The target is the bacterial multiple antibiotic resistance protein MarA.

Target sequence: MSRRNTDAITIHSILDWIEDNLESPLSLEKVSERSGYSKWHLQRMFKKETGHSLGQYIRSRKMTEIAQKAEGK

Starting binder, a nanobody numbered sequentially along its chain: EVQLVESGGGLVQPGGSLRLSCAASGRTDGTISLGWYRQAPGKGRELVAGIRPLVGLIGYADSVKGRFTISRDNAKNTLYLQMNSLRPEDTAVYYCAFRIRRRVGGGSITFIYWGQGTLVTVSS

Every structure and binding outcome described here is a computational prediction, not a measurement.

## Design 1

Q: What does R99→Y, in the binder's CDR3, do to the interaction with the target?

A: It is predicted to loosen it. R99 forms salt bridges with target D16 and D20, whereas the tyrosine variant cannot be placed reliably. This acidic patch probably needs the positive charge. The starting design remains the baseline.

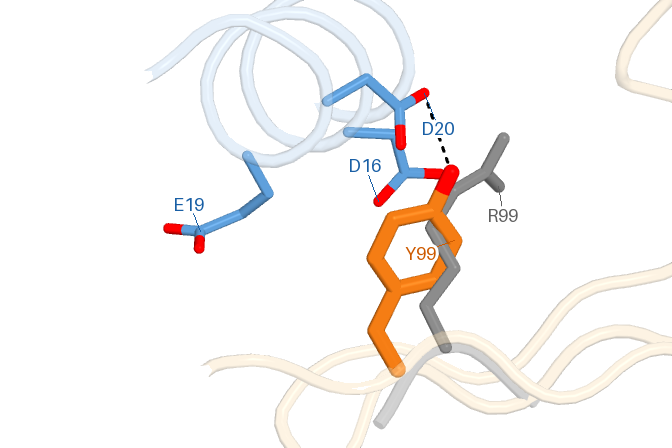
R99→Y near target D16, E19 and D20, with the old side chain gray, the new one orange and target residues blue. Dashes in these pictures mark polar contacts in a single prediction; only those that persist from model to model count as bonds in the text.

## Design 2

Q: Might the CDR3 variant G105→A be expected to bind more poorly?

A: No; binding should be similar. Glycine only grazes target G72 and K73, and alanine makes no lasting contact, so little seems at stake. The baseline stays.

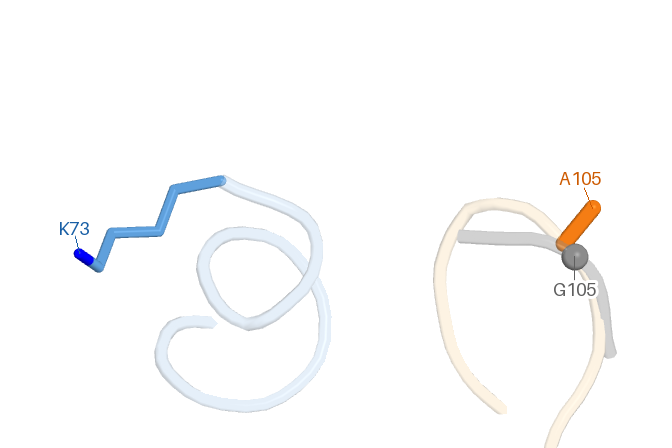
G105→A beside target K73.

## Design 3

Q: Does R52→Y, in CDR2, help or hurt predicted binding?

A: It helps. Tyrosine keeps arginine's contacts with target H12 and L15, replaces the salt bridge to D16 with a hydrogen bond, and adds another to the L15 backbone. Binder V55 also gains contact with target H52. This partly nonpolar site may favor an uncharged residue. The variant becomes the baseline.

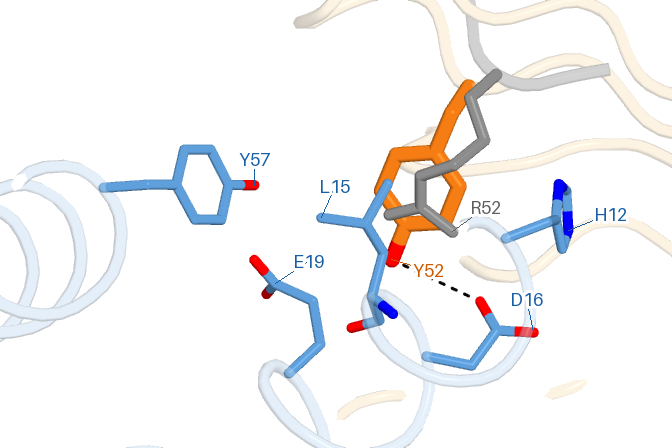
R52→Y among target H12, L15, D16, E19 and Y57.

## Design 4

Q: What happens to predicted binding in the CDR3 variant G106→R?

A: It likely stays put. Both residues merely brush target K69, so the added charge finds no partner. The mutation is not kept.

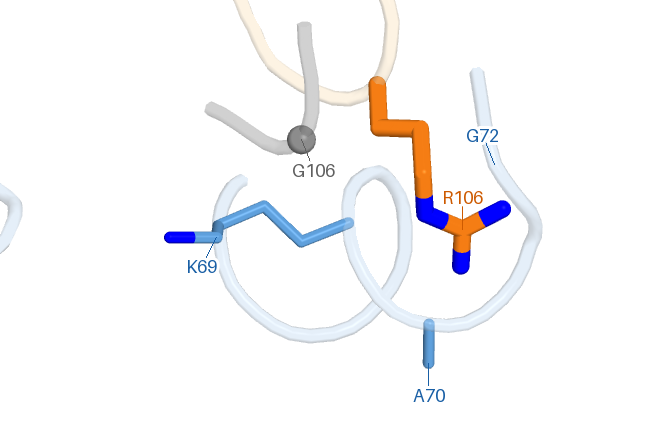
G106→R near target K69, A70 and G72.

## Design 5

Q: What does I32→V, in CDR1, do to the modelled interaction?

A: Nothing notable; it holds. Valine rests against target E19 as isoleucine does, suggesting the extra carbon is dispensable. Binder Y52 settles against target D16 and binder R101 pairs with target E23, without net benefit. The baseline is unchanged.

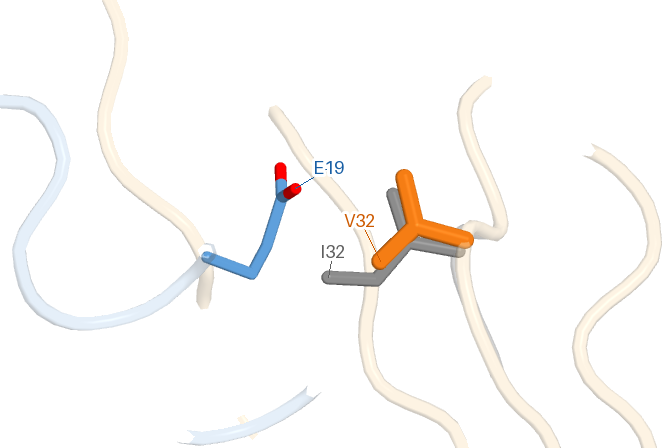
I32→V beside target E19.

## Design 6

Q: Might the I32→W variant be expected to bind more poorly?

A: Yes, much poorer binding is expected. Isoleucine lies against target E19, but tryptophan yields no dependable binding arrangement. Its double ring may be too bulky here, though no contacts are available to confirm that. The mutation is dropped.

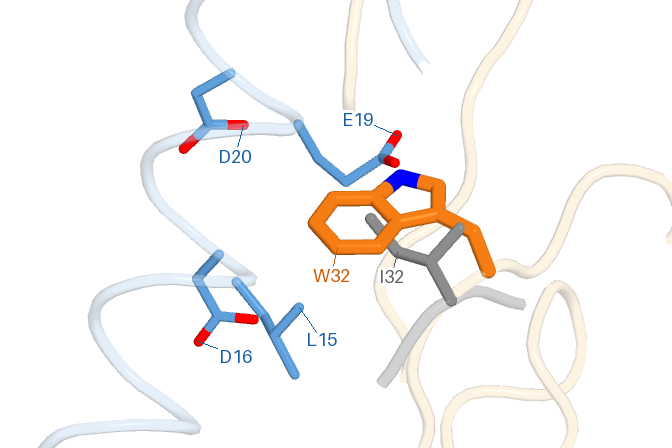
I32→W near target L15, D16, E19 and D20.

## Design 7

Q: Does I32→Y help or hurt predicted binding?

A: It helps. Tyrosine preserves the contact with target E19 and adds a hydrogen bond to D20, plausibly because its slimmer ring fits while carrying a hydroxyl to the acid. Binder S33, Y52 and R101 also gain contacts with target H12, D16 and E23, respectively. The baseline now carries Y32 and Y52.

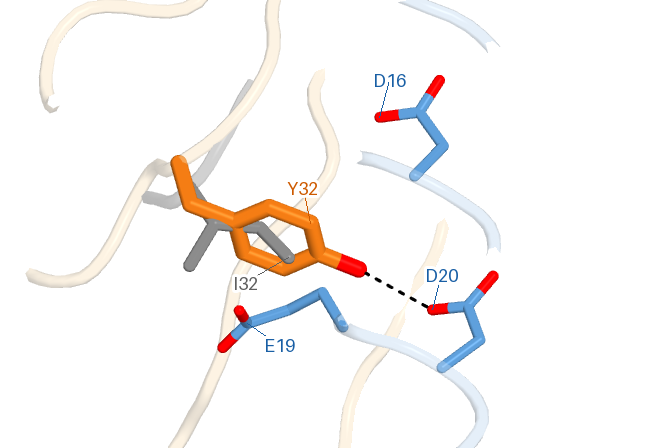
I32→Y near target D16, E19 and D20.

## Design 8

Q: What happens to predicted binding in the CDR1 variant S33→V?

A: It likely goes down sharply. Serine hydrogen-bonds to target H12 and D16; valine cannot, and only skims L15. The binder shifts, and its Y32 trades target D20 for D16. A small polar side chain appears to hold this register, and S33 stays.

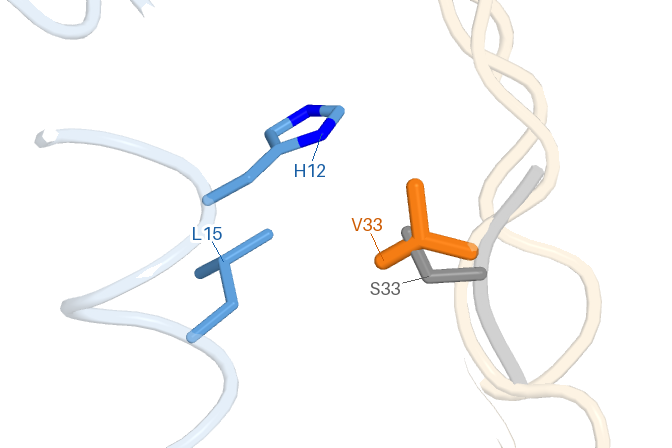
S33→V near target H12 and L15, with the old binder laid onto the new pose.

## Design 9

Q: What does R101→Y, in CDR3, do to the modelled interaction?

A: It loosens it greatly. Arginine forms salt bridges with target E19, E23 and E65 and bonds to the E19 backbone. Tyrosine instead leans on and hydrogen-bonds to target Q68, apparently a poor substitute for that charge pairing. Binder L54 and V55 also lose target Y57. R101 is retained.

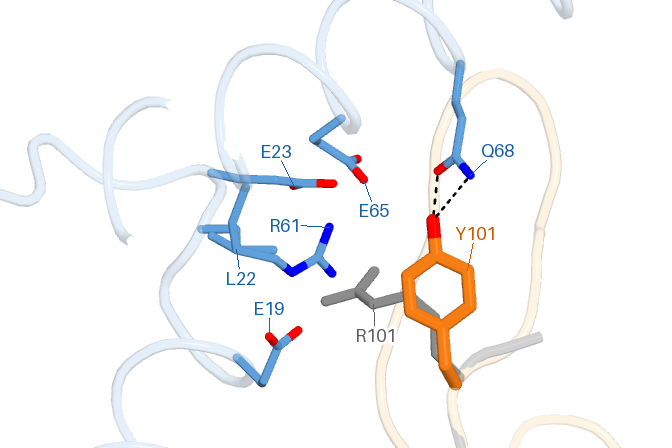
R101→Y amid target E19, L22, E23, R61, E65 and Q68.

## Design 10

Q: With Y32 now present in the binder, might G106→R be expected to weaken binding?

A: No; binding should be similar. Like glycine, arginine makes only glancing contact with target K69. Binder D62 gains target N5 while binder R103 loses target Q68. The baseline stands.

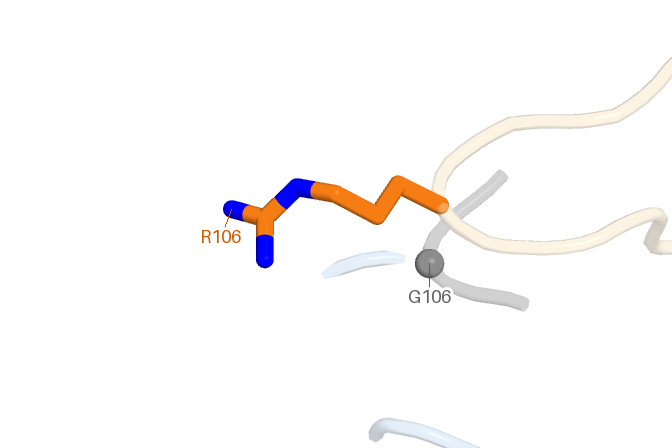
G106→R, with the old binder laid onto the new pose and no target residue close enough to draw.

## Design 11

Q: Does Y52→F, in CDR2, help or hurt predicted binding?

A: Neither. Phenylalanine still sits against target H12 and L15, exchanges D16 for E19, and loses the hydrogen bond to the L15 backbone. That bond therefore seems unnecessary. The baseline keeps Y52.

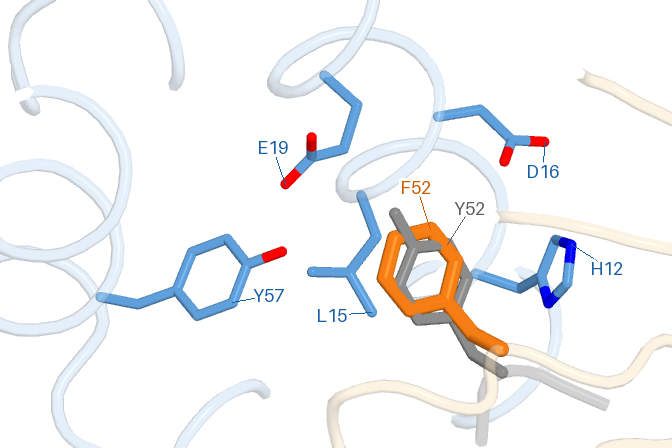
Y52→F among target H12, L15, D16, E19 and Y57.

## Design 12

Q: What happens to predicted binding in the CDR2 variant G50→D?

A: It likely falls steeply. Glycine lightly touches target I9 and H12. Aspartate presses against H12 and hydrogen-bonds to it, but binder S33 loses its bonds to target H12 and D16, and binder Y32 its bond to target D20. The added bulk and charge probably disturb these neighbors. G50 stays.

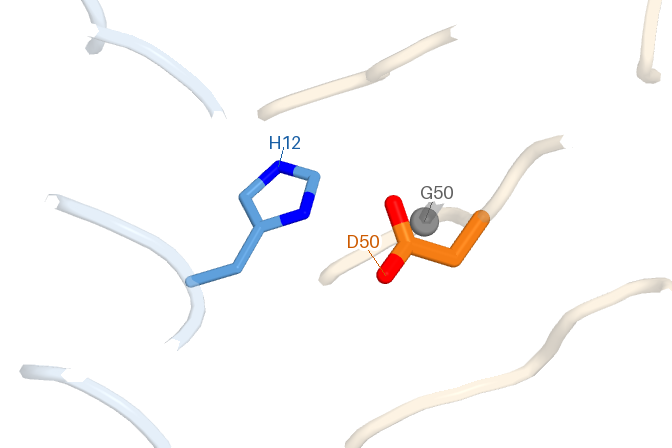
G50→D beside target H12.

## Design 13

Q: What does V55→W, in CDR2, do to the modelled interaction?

A: It loosens it markedly. Tryptophan keeps valine's contacts with target T50, H52 and Y57, reaches L15 and hydrogen-bonds to H52. However, binder Y32, Y52 and L54 lose their holds on target D20, D16 and Y57, respectively. The large ring may pry the surrounding interface apart. It is not kept.

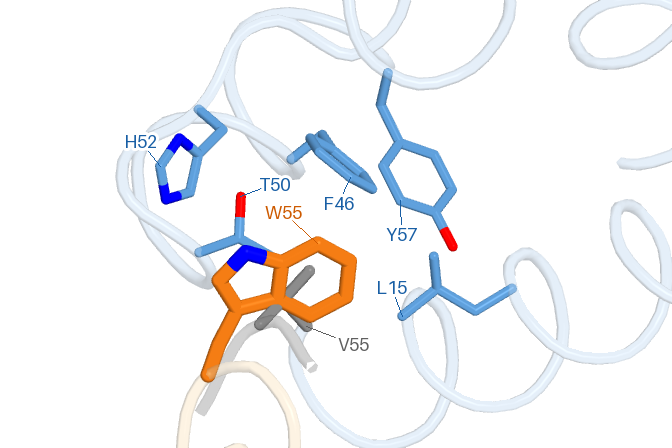
V55→W among target L15, F46, T50, H52 and Y57.

## Design 14

Q: Might the CDR2 variant Y52→S be expected to bind more poorly?

A: No; it should bind better. Serine gives up tyrosine's contacts with target L15 and D16 and hydrogen-bonds to H12, which binder S33 and L47 release. Binder framework residues D62 and K65 gain contacts with target T6 and the N5 backbone. A smaller residue may let the binder settle differently, though the contacts do not fully explain the gain. The baseline now carries Y32 and S52.

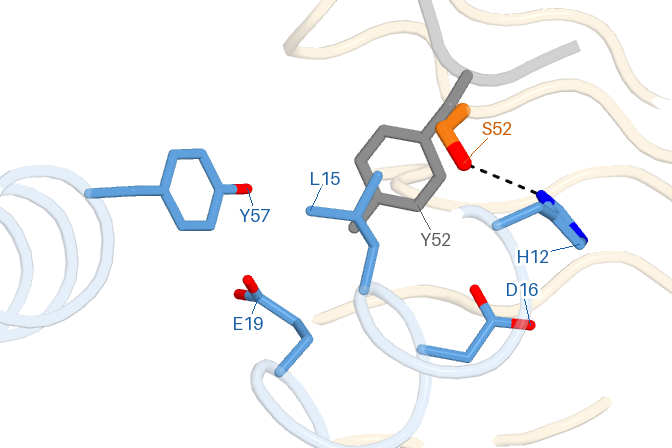
Y52→S among target H12, L15, D16, E19 and Y57.

## Design 15

Q: Does R101→D, in CDR3, help or hurt predicted binding?

A: It hurts badly. Arginine's salt bridges to target E19, E23 and E65 vanish, and the binder shifts, leaving aspartate against target H52. The glutamates probably repel it. Together with the tyrosine variant, this suggests a need for positive charge, and R101 stays.

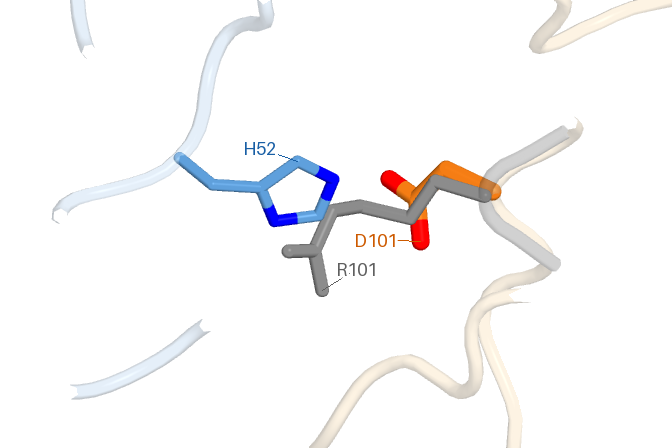
R101→D near target H52, with the old binder laid onto the new pose.

## Design 16

Q: What happens to predicted binding in the CDR3 variant G106→Y?

A: It likely stays put. Glycine brushes target K69, while tyrosine lies against K73. Binder R103 gives up that lysine and bonds to the target Q68 backbone, seemingly an even trade. The baseline is unchanged.

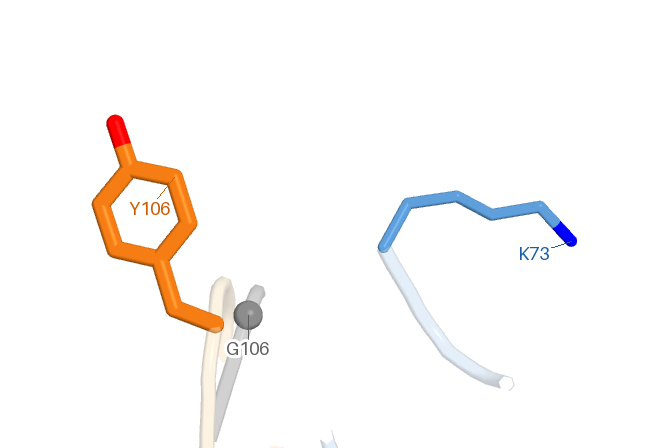
G106→Y beside target K73.

## Design 17

Q: What does S52→P, in CDR2, do to the modelled interaction?

A: It loosens it severely. Proline touches target H12 and L15 but loses serine's hydrogen bond, and binder V55 and L57 lose contacts with target T50, A8 and I11. Since phenylalanine is tolerated here without a hydroxyl, proline's rigid backbone is the likelier cause. S52 remains.

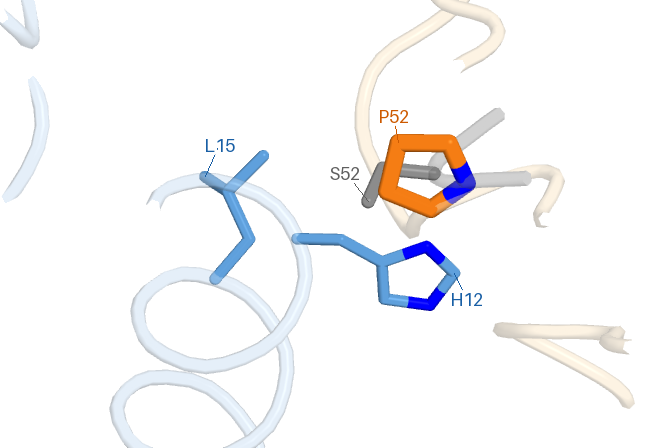
S52→P near target H12 and L15.

## Design 18

Q: Might the CDR3 variant G106→W be expected to bind more poorly?

A: No; binding should be similar. Tryptophan, like glycine, only skims target K69, consistent with an exposed position at the interface's edge. The baseline stands.

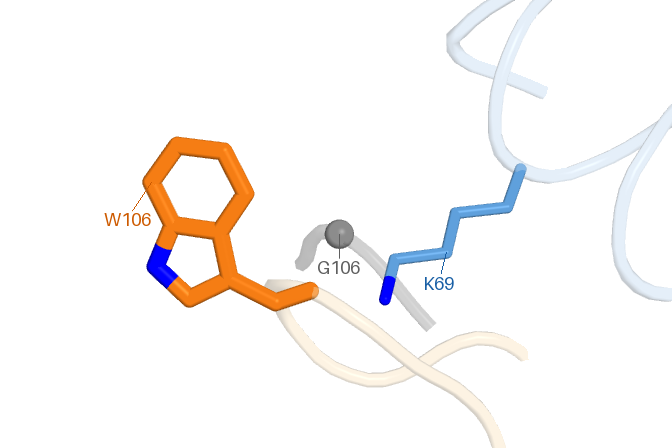
G106→W beside target K69.

## Design 19

Q: Does V55→E, in CDR2, help or hurt predicted binding?

A: It hurts considerably. Valine nestles against target T50 and Y57, whereas glutamate scarcely reaches target H52. Binder S52 loses its hydrogen bond to target H12, and binder L57 leaves target A8 and I11. With tryptophan also disfavored, this site appears to suit a compact nonpolar residue. V55 stays.

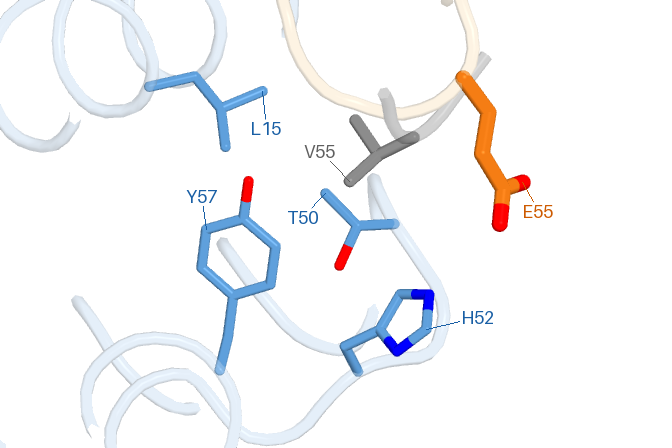
V55→E among target L15, T50, H52 and Y57.

## What MarA wants from a binder

The best design comes from design 14. It carries I32→Y and R52→S relative to the start and is predicted to bind far better, with a confidently modelled interface.

Final sequence: EVQLVESGGGLVQPGGSLRLSCAASGRTDGTYSLGWYRQAPGKGRELVAGISPLVGLIGYADSVKGRFTISRDNAKNTLYLQMNSLRPEDTAVYYCAFRIRRRVGGGSITFIYWGQGTLVTVSS

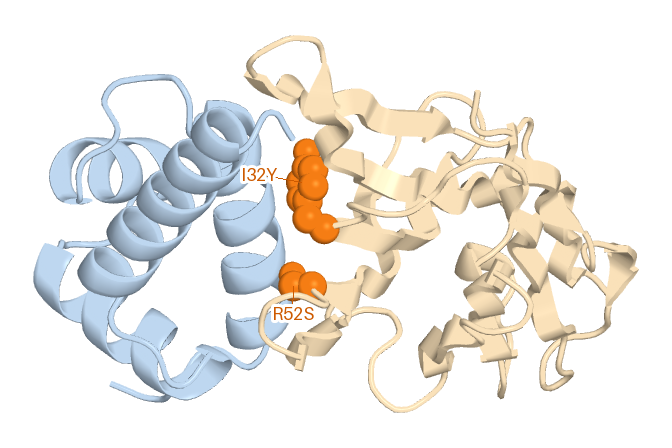
The final complex, with the target pale blue, the binder pale orange and side chains that differ from the start as orange spheres.

The predictions favor arginines facing the target's acidic helical surface: binder R99 against target D16 and D20, and binder R101 against target E19, E23 and E65. Beside them, binder position 32 does best with tyrosine, which reaches target D20. Small polar serines suit binder positions 33 and 52, bonding to target D16 and H12, although 52 also accepts tyrosine or phenylalanine.

Nonpolar contacts complete the interface, with binder V55 against target T50 and Y57. Binder L57 lies along target A8, I11, H12 and E49, but is untested by mutation. Binder positions 105 and 106 make little difference with the residues tried.

The predictions disfavor replacing binder R99 or R101, and argue against tryptophan at binder position 32 or 55, acids at 50 or 55, valine at 33 and proline at 52. They favor preserving the surrounding contacts over adding new ones at their expense.